# Variants of an antibody Fv against leucyl/phenylalanyl-tRNA--protein transferase

The starting design was an antibody Fv modelled against leucyl/phenylalanyl-tRNA--protein transferase (aat) from Deinococcus radiodurans. All structures and binding outcomes described here were computed, and none was measured.

Target sequence: MLAHMPAARTFLQHPDPLTREIAEGYAGGSFLMDNGDGLRWYGVPGRALVPLTEDAGLHVARRMRRELKHFRPSVDLAFDEVIAGCRGHLPGSPERDGEWISDELVEIYQHLHTTGLAHSFEVWQGDELAGGVLGLALGGAFIAESKFHRLTNGSKAALIHLAEHLDRQGFALLDAQIQNPHLATLGVYEVTDKEYRRLLRRALALDVEL

Starting design: VH: QVQLQESGPGLVKPSQTLSLTCSFSGFSLSTDGVGVGWIRQPSGKGLEWLAYIYWEDEKSYNPSLKSRLTISKDTSKNQVSLKITSVTAADTAVYFCARDLMYDMHGWPEFDYWGQGTLVTVSS VL: DIQMTQSTSSLSASVGDRVTITCRASQGISNYLSWYQQKPGKAVKLLIYKASWLQSGVPSRFSGSGSGTDYTLTISSLQQEDFATYFCQQYLKWPVTFGQGTKLEIK

The predicted pose of the binder on its target:
Amino acid sequence: MLAHMPAARTFLQHPDPLTREIAEGYAGGSFLMDNGDGLRWYGVPGRALVPLTEDAGLHVARRMRRELKHFRPSVDLAFDEVIAGCRGHLPGSPERDGEWISDELVEIYQHLHTTGLAHSFEVWQGDELAGGVLGLALGGAFIAESKFHRLTNGSKAALIHLAEHLDRQGFALLDAQIQNPHLATLGVYEVTDKEYRRLLRRALALDVEL
Amino acid sequence: QVQLQESGPGLVKPSQTLSLTCSFSGFSLSTDGVGVGWIRQPSGKGLEWLAYIYWEDEKSYNPSLKSRLTISKDTSKNQVSLKITSVTAADTAVYFCARDLMYDMHGWPEFDYWGQGTLVTVSS
Amino acid sequence: DIQMTQSTSSLSASVGDRVTITCRASQGISNYLSWYQQKPGKAVKLLIYKASWLQSGVPSRFSGSGSGTDYTLTISSLQQEDFATYFCQQYLKWPVTFGQGTKLEIK
């Protein structure tokens, strides 16, 4: 049914074969990872969704709302730094020897950034990059691939600012893929794979920009 | 060098409250993405996860035990505590604390550093 | 809950052997699987996370593989210090759960 999603048509019909292949996979409800044995498409039985507004269920504690004022959001200003942060390669990141964002996947994200499918969302304190989100914008869906922080609350602030930005831009879906305890405190909830695909199809029909 | 060490009472009587402390060094619970969990191993059985607590005081409990568990932290002392109320012989186990590092913010806890464990016996 | 099953509770082997230990999940876990080594009186050690990523300081003779529901830990050439109990753990879905363990014994 992808042929009936004109808002996502730019990428589903993109002249670049790699961009088309990646867009088709995500439009079908899968996501791409490299867990050490090459790039593979994954699905999960419960998909984690971020409410875009407090009315929809986004929970922003009073303390966090006050802290949020110290973070200034931006789009696509520091794409390579956001990728490096998500890989644990920036100062202040937790140590980890390996990561699912392989060198090959970095090259793919960099390529998708040049074709307009992959984006970074940043939050700053002064001139310091405090945190960010790496993701794909496909129609009215934003698929958050990874996020990081350099400064306290940076990743939480990035996600909250992203949700508010997406709401202002008319997006319908912020996909965090896999639930965790940190996301749950923000009101992130799971839907079945079937319900996710239904919501995704509707979001892909929207003609919005990040 | 990340290190964790459990301390507990050794012997507890049935119906009492079991109190455990995890003291750690080489990291801080004030760091984003860091958490500490408790796991136990009853004699002759496998590992059973109990609870975890993260840097922003987010808490999760094993649903089968939730009514009896309380986890808390003292960030200034680098300590995490677990209380288990109304203990029975089934609570006899080696108790471990372990660090969870949510680097990529995907998934649930996996534990990169563990303490040596402390044996707690509930004697009827 | 996702059940983790290690079908072999104990396994005998000799130094130098290639050893495989298996772990099966009751549903797909998308490579969100860790392997741990447990020795009596010692802290548990993380060996492998994300099914195949080697933890820092773990010898390269350890490797992990698998996908979906079926995962393996391989020790390519068993050493004296590798006799221990090995547990798998899934961390895709709440609550996190462990396999019951496979004890690796000297032959």

Binder residues carry H: for the heavy chain or L: for the light chain, and target residues have no prefix. Numbering is sequential along each chain and follows no antibody scheme.

CDR-H3 made the broadest contact, with H:Met105 against Lys147 and His182, H:Asp104 hydrogen-bonded to Trp100, and H:Met102 and H:Trp108 on Asn180 and Pro181. CDR-H2 laid aromatic rings on Pro181 and His182 and formed salt bridges to Lys156, while H:Asp32 of CDR-H1 met His149 and Asn153. The light chain touched Asn35, Tyr42, Val44 and Ile178. This design served as the first lead.

1. Incorporating L:Tyr49 to Arg and L:Trp53 to Tyr reduced predicted affinity. The framework tyrosine had rested on Arg96, and the CDR-L2 tryptophan on Asn35, Gly36 and Glu99. An arginine near Arg96 may have been repelled, but the candidate gave no reliable structure, and neither edit could be blamed alone.

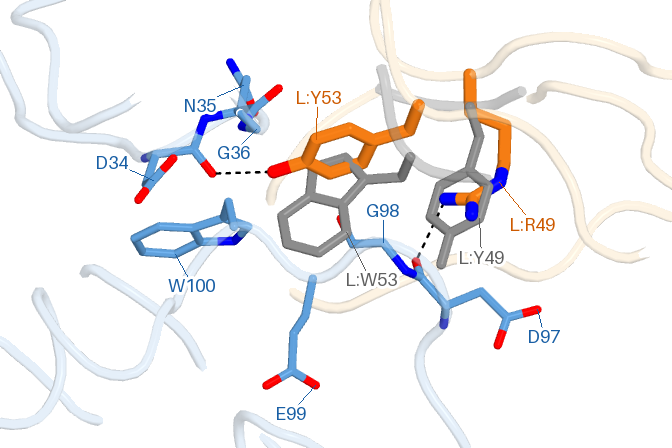
L:Tyr49 to Arg and L:Trp53 to Tyr near Asn35, Gly36 and Glu99, with old side chains gray, new ones orange and target residues blue. Dashes in these pictures mark polar contacts in a single prediction; a bond that most other predictions lack is treated as absent in the text.

2. The candidate with H:Asp32 to Ser and L:Leu92 to Val had lower computed affinity than the current lead. The aspartate had hydrogen-bonded to the Asn153 backbone, and the CDR-L3 leucine had lain against Val44 and Ile178. The shorter replacements may have fallen short of these partners, although their placement was uncertain.

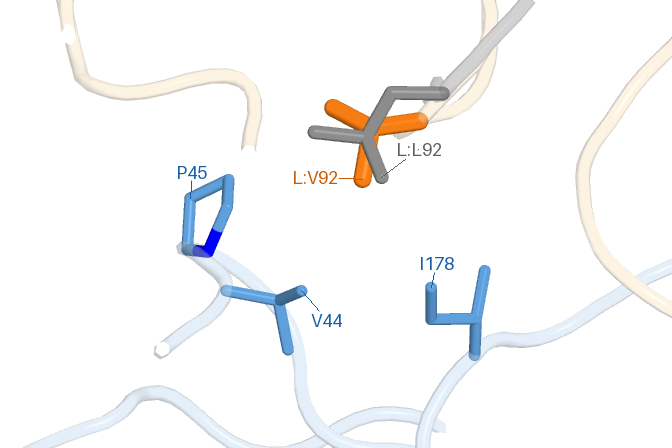
L:Leu92 to Val beside Val44, Pro45 and Ile178.

3. With H:Asp32 to Glu and L:Trp53 to Lys, predicted binding went up, and this candidate became the current lead. Longer by a methylene, the glutamate hydrogen-bonded to His149, Ser155 and the backbone from Asn153 to Ser155. A helix begins there, and the exposed amides at a helix start generally suit a carboxylate. The lysine traded the tryptophan's contacts for a salt bridge to Glu99, so either edit could have supplied the gain.

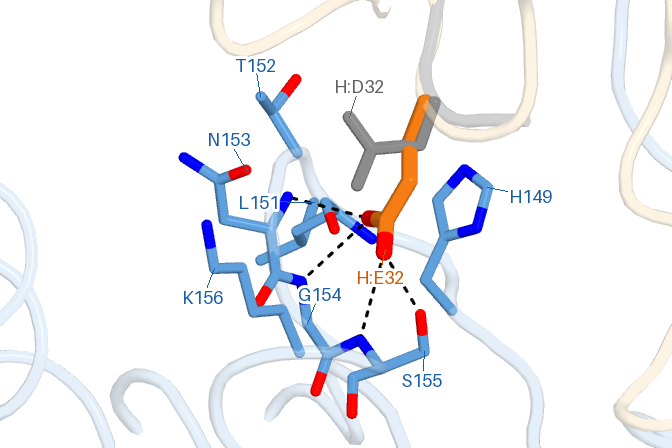
H:Asp32 to Glu beside His149 and the stretch from Leu151 to Lys156.

4. Changing H:Glu32 to Asp and H:Trp108 to Lys lowered modelled affinity sharply. No dependable pose emerged. The pair shortened the side chain at the helix start and removed a ring from Asn180 and Pro181, and both changes may have mattered.

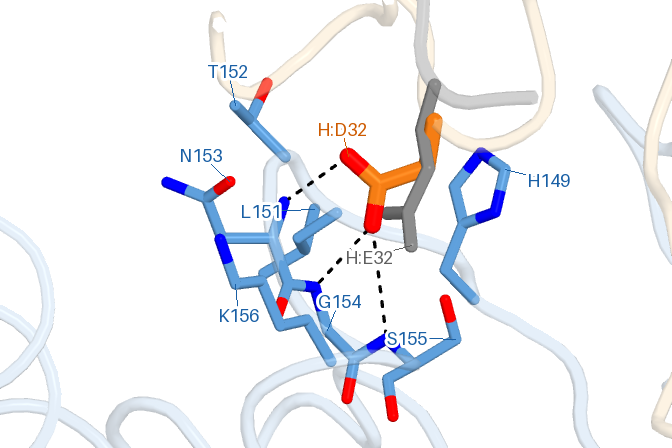
H:Glu32 to Asp near His149, Asn153 and Ser155.

5. The model suggested that H:Glu32 to Asp with H:Asp104 to Ser left affinity far lower than before. In the current lead, H:Asp104 hydrogen-bonded to Trp100 and Ser146, which a small neutral serine might fail to do. The complex could not be placed with confidence, and the effects of the edits were not separated.

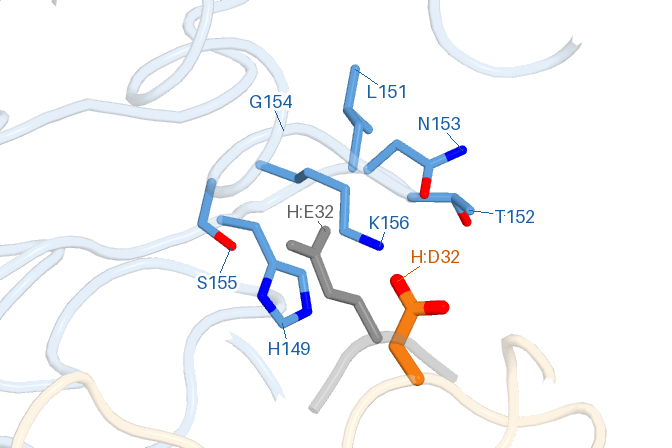
H:Glu32 to Asp alongside Asn153, Gly154 and Ser155.

6. Incorporating H:Glu32 to Asp and H:Trp108 to Tyr scarcely altered predicted affinity. The aspartate held His149 but lost the helix start, and the tyrosine lay on Gln179 and Pro181. The binder shifted, gaining a salt bridge from H:Arg99 to Glu95 and losing that from H:Glu58 to Lys156. These changes may have offset each other, and the current lead was kept.

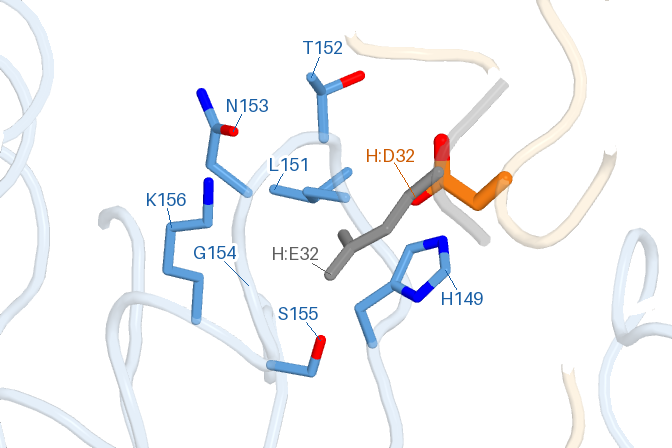
H:Glu32 to Asp with His149, Thr152 and Asn153.

7. The candidate carrying only H:Glu32 to Ser had lower expected affinity than the current lead. Serine still hydrogen-bonded to His149 but no longer reached Asn153, Gly154 or Ser155. The pose moved, and H:Glu56 lost its salt bridge to Lys156. This single edit suggested that glutamate's reach, charge or both were useful here.

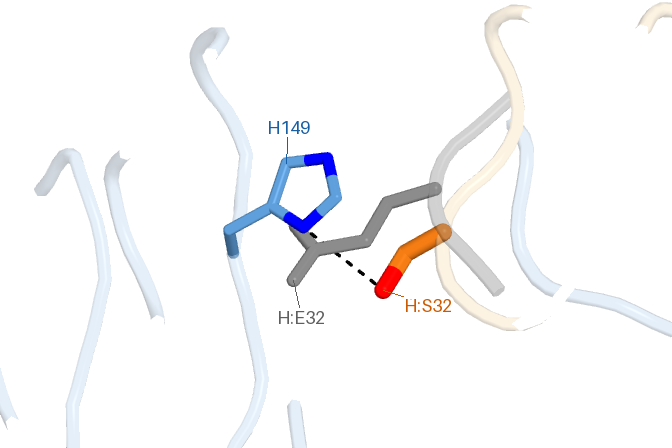
H:Glu32 to Ser beside His149, with the old binder laid onto the new pose.

8. With H:Met105 to Phe, predicted binding went up greatly. The methionine had touched the strand residues Ala144, Lys147 and Ala176. The ring kept these and added Val133, Ser146, Leu159 and Leu183, probably filling a largely hydrophobic pocket more completely than the slim, flexible methionine. Although H:Asp104 lost its hydrogen bond to Trp100, the candidate became the current lead.

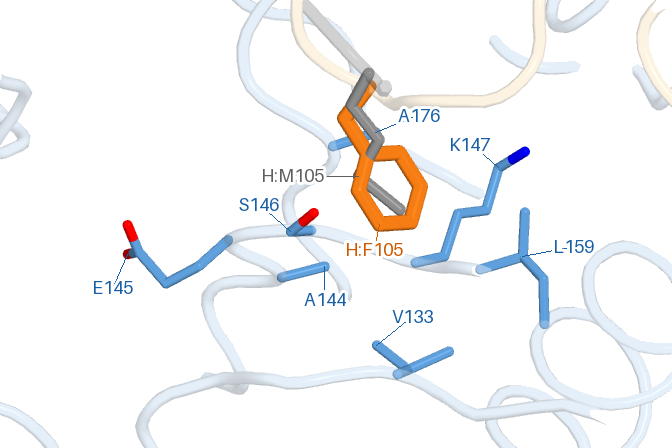
H:Met105 to Phe among Val133, Ala144, Lys147, Leu159 and Ala176.

9. Changing H:Trp55 to Leu lowered computed affinity by a wide margin. This CDR-H2 indole had rested on His182 and hydrogen-bonded to Asn153, whereas leucine only grazed Thr152 and Asn153. Neighbouring H:Glu56 also left Lys156 and His182, and new salt bridges to Arg63 apparently did not compensate. The site seemed to need a broad ring with a hydrogen-bond donor.

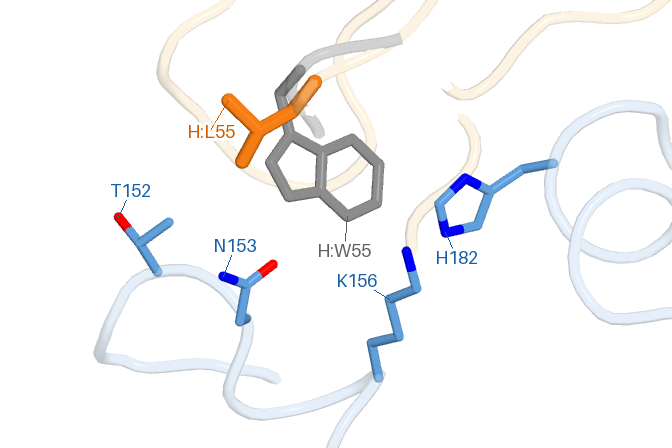
H:Trp55 to Leu near Thr152, Asn153, Lys156 and His182.

10. The model suggested that H:Met102 to Leu left affinity slightly lower than before. Leucine stayed against Asn180 and His182 but lost Pro181, and H:Tyr103 lost its backbone hydrogen bond to Lys147. A branched side chain perhaps fitted this part of CDR-H3 a little less well.

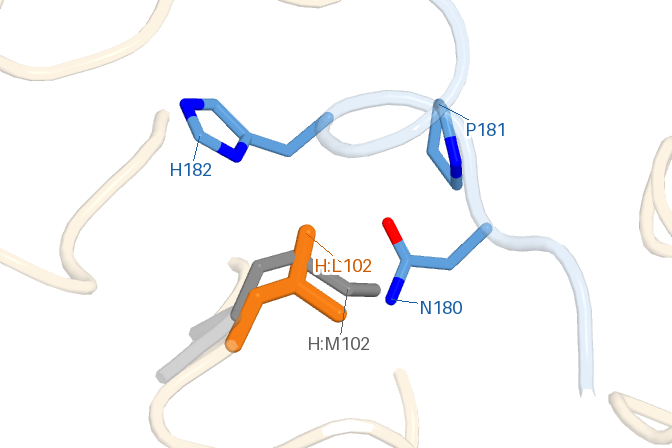
H:Met102 to Leu beside Asn180, Pro181 and His182.

11. Incorporating H:Met102 to Gln boosted predicted affinity, and the edit joined the current lead. Like leucine, glutamine gave up Pro181 and was accompanied by a new salt bridge from H:Asp104 to Arg96. Its amide, however, also hydrogen-bonded to Asn180. That polar match, at a length close to methionine's, was the likeliest reason for the difference.

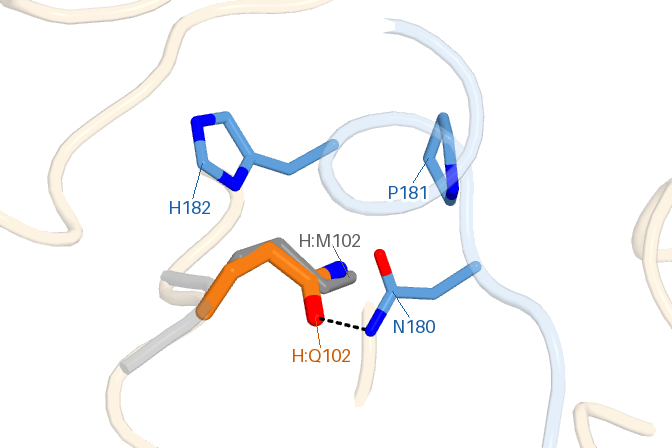
H:Met102 to Gln beside Asn180, Pro181 and His182.

12. The candidate with L:Leu92 to Phe had computed affinity similar to the current lead's and was not carried forward. The ring kept Val44 and exchanged Pro45 for Ile178. One nonpolar contact apparently stood in for another on this loop surface.

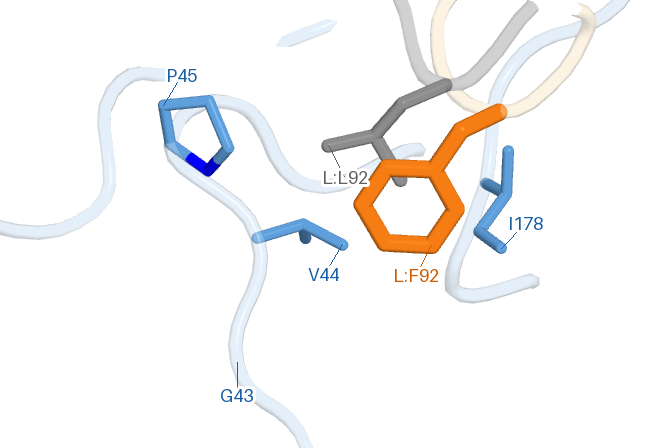
L:Leu92 to Phe near Gly43, Val44, Pro45 and Ile178.

13. With H:Tyr52 to Trp, predicted binding went down. The CDR-H2 tyrosine had sat against Pro181, but the larger indole hardly met it, and H:Ser60 lost its hydrogen bond to that proline's backbone. Aromatic rings often pair well with proline, but the bulkier one probably could not take up the same position.

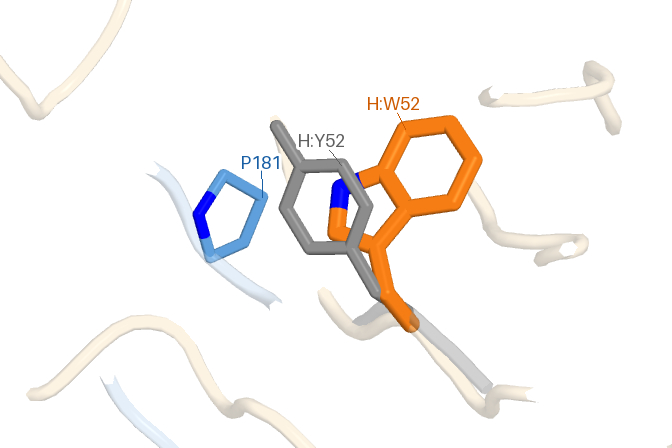
H:Tyr52 to Trp beside Pro181.

14. The model suggested that H:Tyr103 to His with H:Trp108 to Arg left affinity about where it was. Histidine kept Pro94 and the backbone hydrogen bond to Lys147 but gave up Arg96 and His149. The tryptophan had by then settled on Arg96 and Asp97, and its replacement formed a salt bridge to Asp97. That gain may have balanced the lost packing, and neither edit was kept.

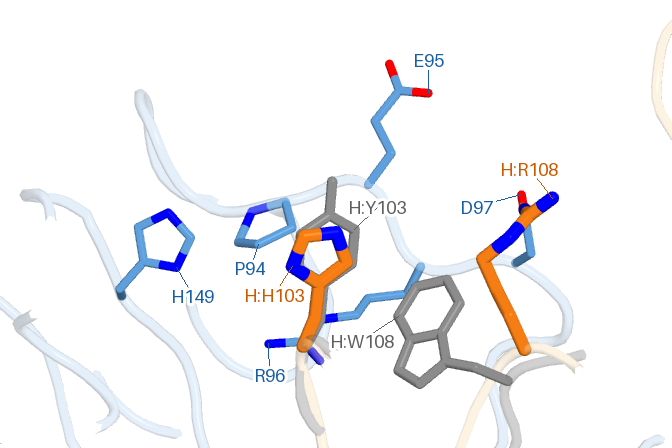
H:Tyr103 to His and H:Trp108 to Arg near Pro94, Arg96, Asp97 and His149.

The best design overall was candidate 11, which carried H:Asp32 to Glu, H:Met102 to Gln, H:Met105 to Phe and L:Trp53 to Lys. Its predicted binding was far better than that of the starting design, and its interface was modelled with confidence.

Final design: VH: QVQLQESGPGLVKPSQTLSLTCSFSGFSLSTEGVGVGWIRQPSGKGLEWLAYIYWEDEKSYNPSLKSRLTISKDTSKNQVSLKITSVTAADTAVYFCARDLQYDFHGWPEFDYWGQGTLVTVSS VL: DIQMTQSTSSLSASVGDRVTITCRASQGISNYLSWYQQKPGKAVKLLIYKASKLQSGVPSRFSGSGSGTDYTLTISSLQQEDFATYFCQQYLKWPVTFGQGTKLEIK

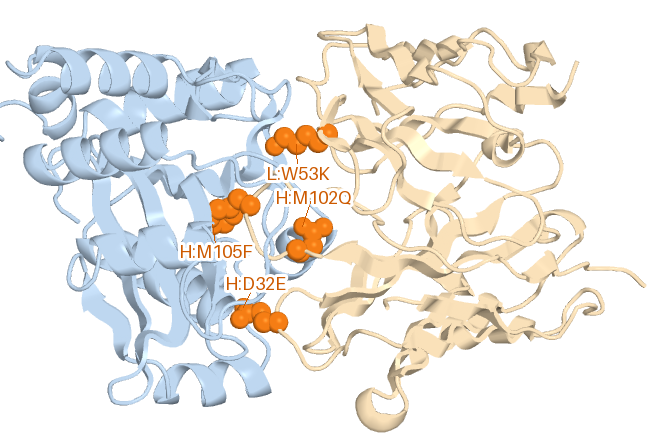
The final complex, with the target pale blue, the binder pale orange and the side chains that differ from the start as orange spheres.

Against this target, the predictions favored an interface carried mainly by the heavy chain. The largest gain came from H:Phe105 in the pocket lined by Ala144, Leu159, Ala176 and Leu183. Polar sites favored side chains able to reach and hydrogen-bond to them, namely H:Glu32 at the backbone from Asn153 to Lys156 and H:Gln102 at Asn180. H:Trp55 and H:Tyr52 were best left on His182 and Pro181. The best design also paired H:Glu56 and H:Glu58 with Lys156 and H:Asp104 with Arg96, although these residues, like L:Lys53, were never varied alone.

The predictions allowed some freedom at L:Leu92 and, in certain paired edits, at H:Tyr103 and H:Trp108. They disfavored serine in place of H:Glu32, leucine in place of H:Trp55, tryptophan in place of H:Tyr52 and, slightly, leucine in place of H:Met102. A larger side chain was favored where it filled a pocket or reached a polar partner, while size alone gave no predicted benefit.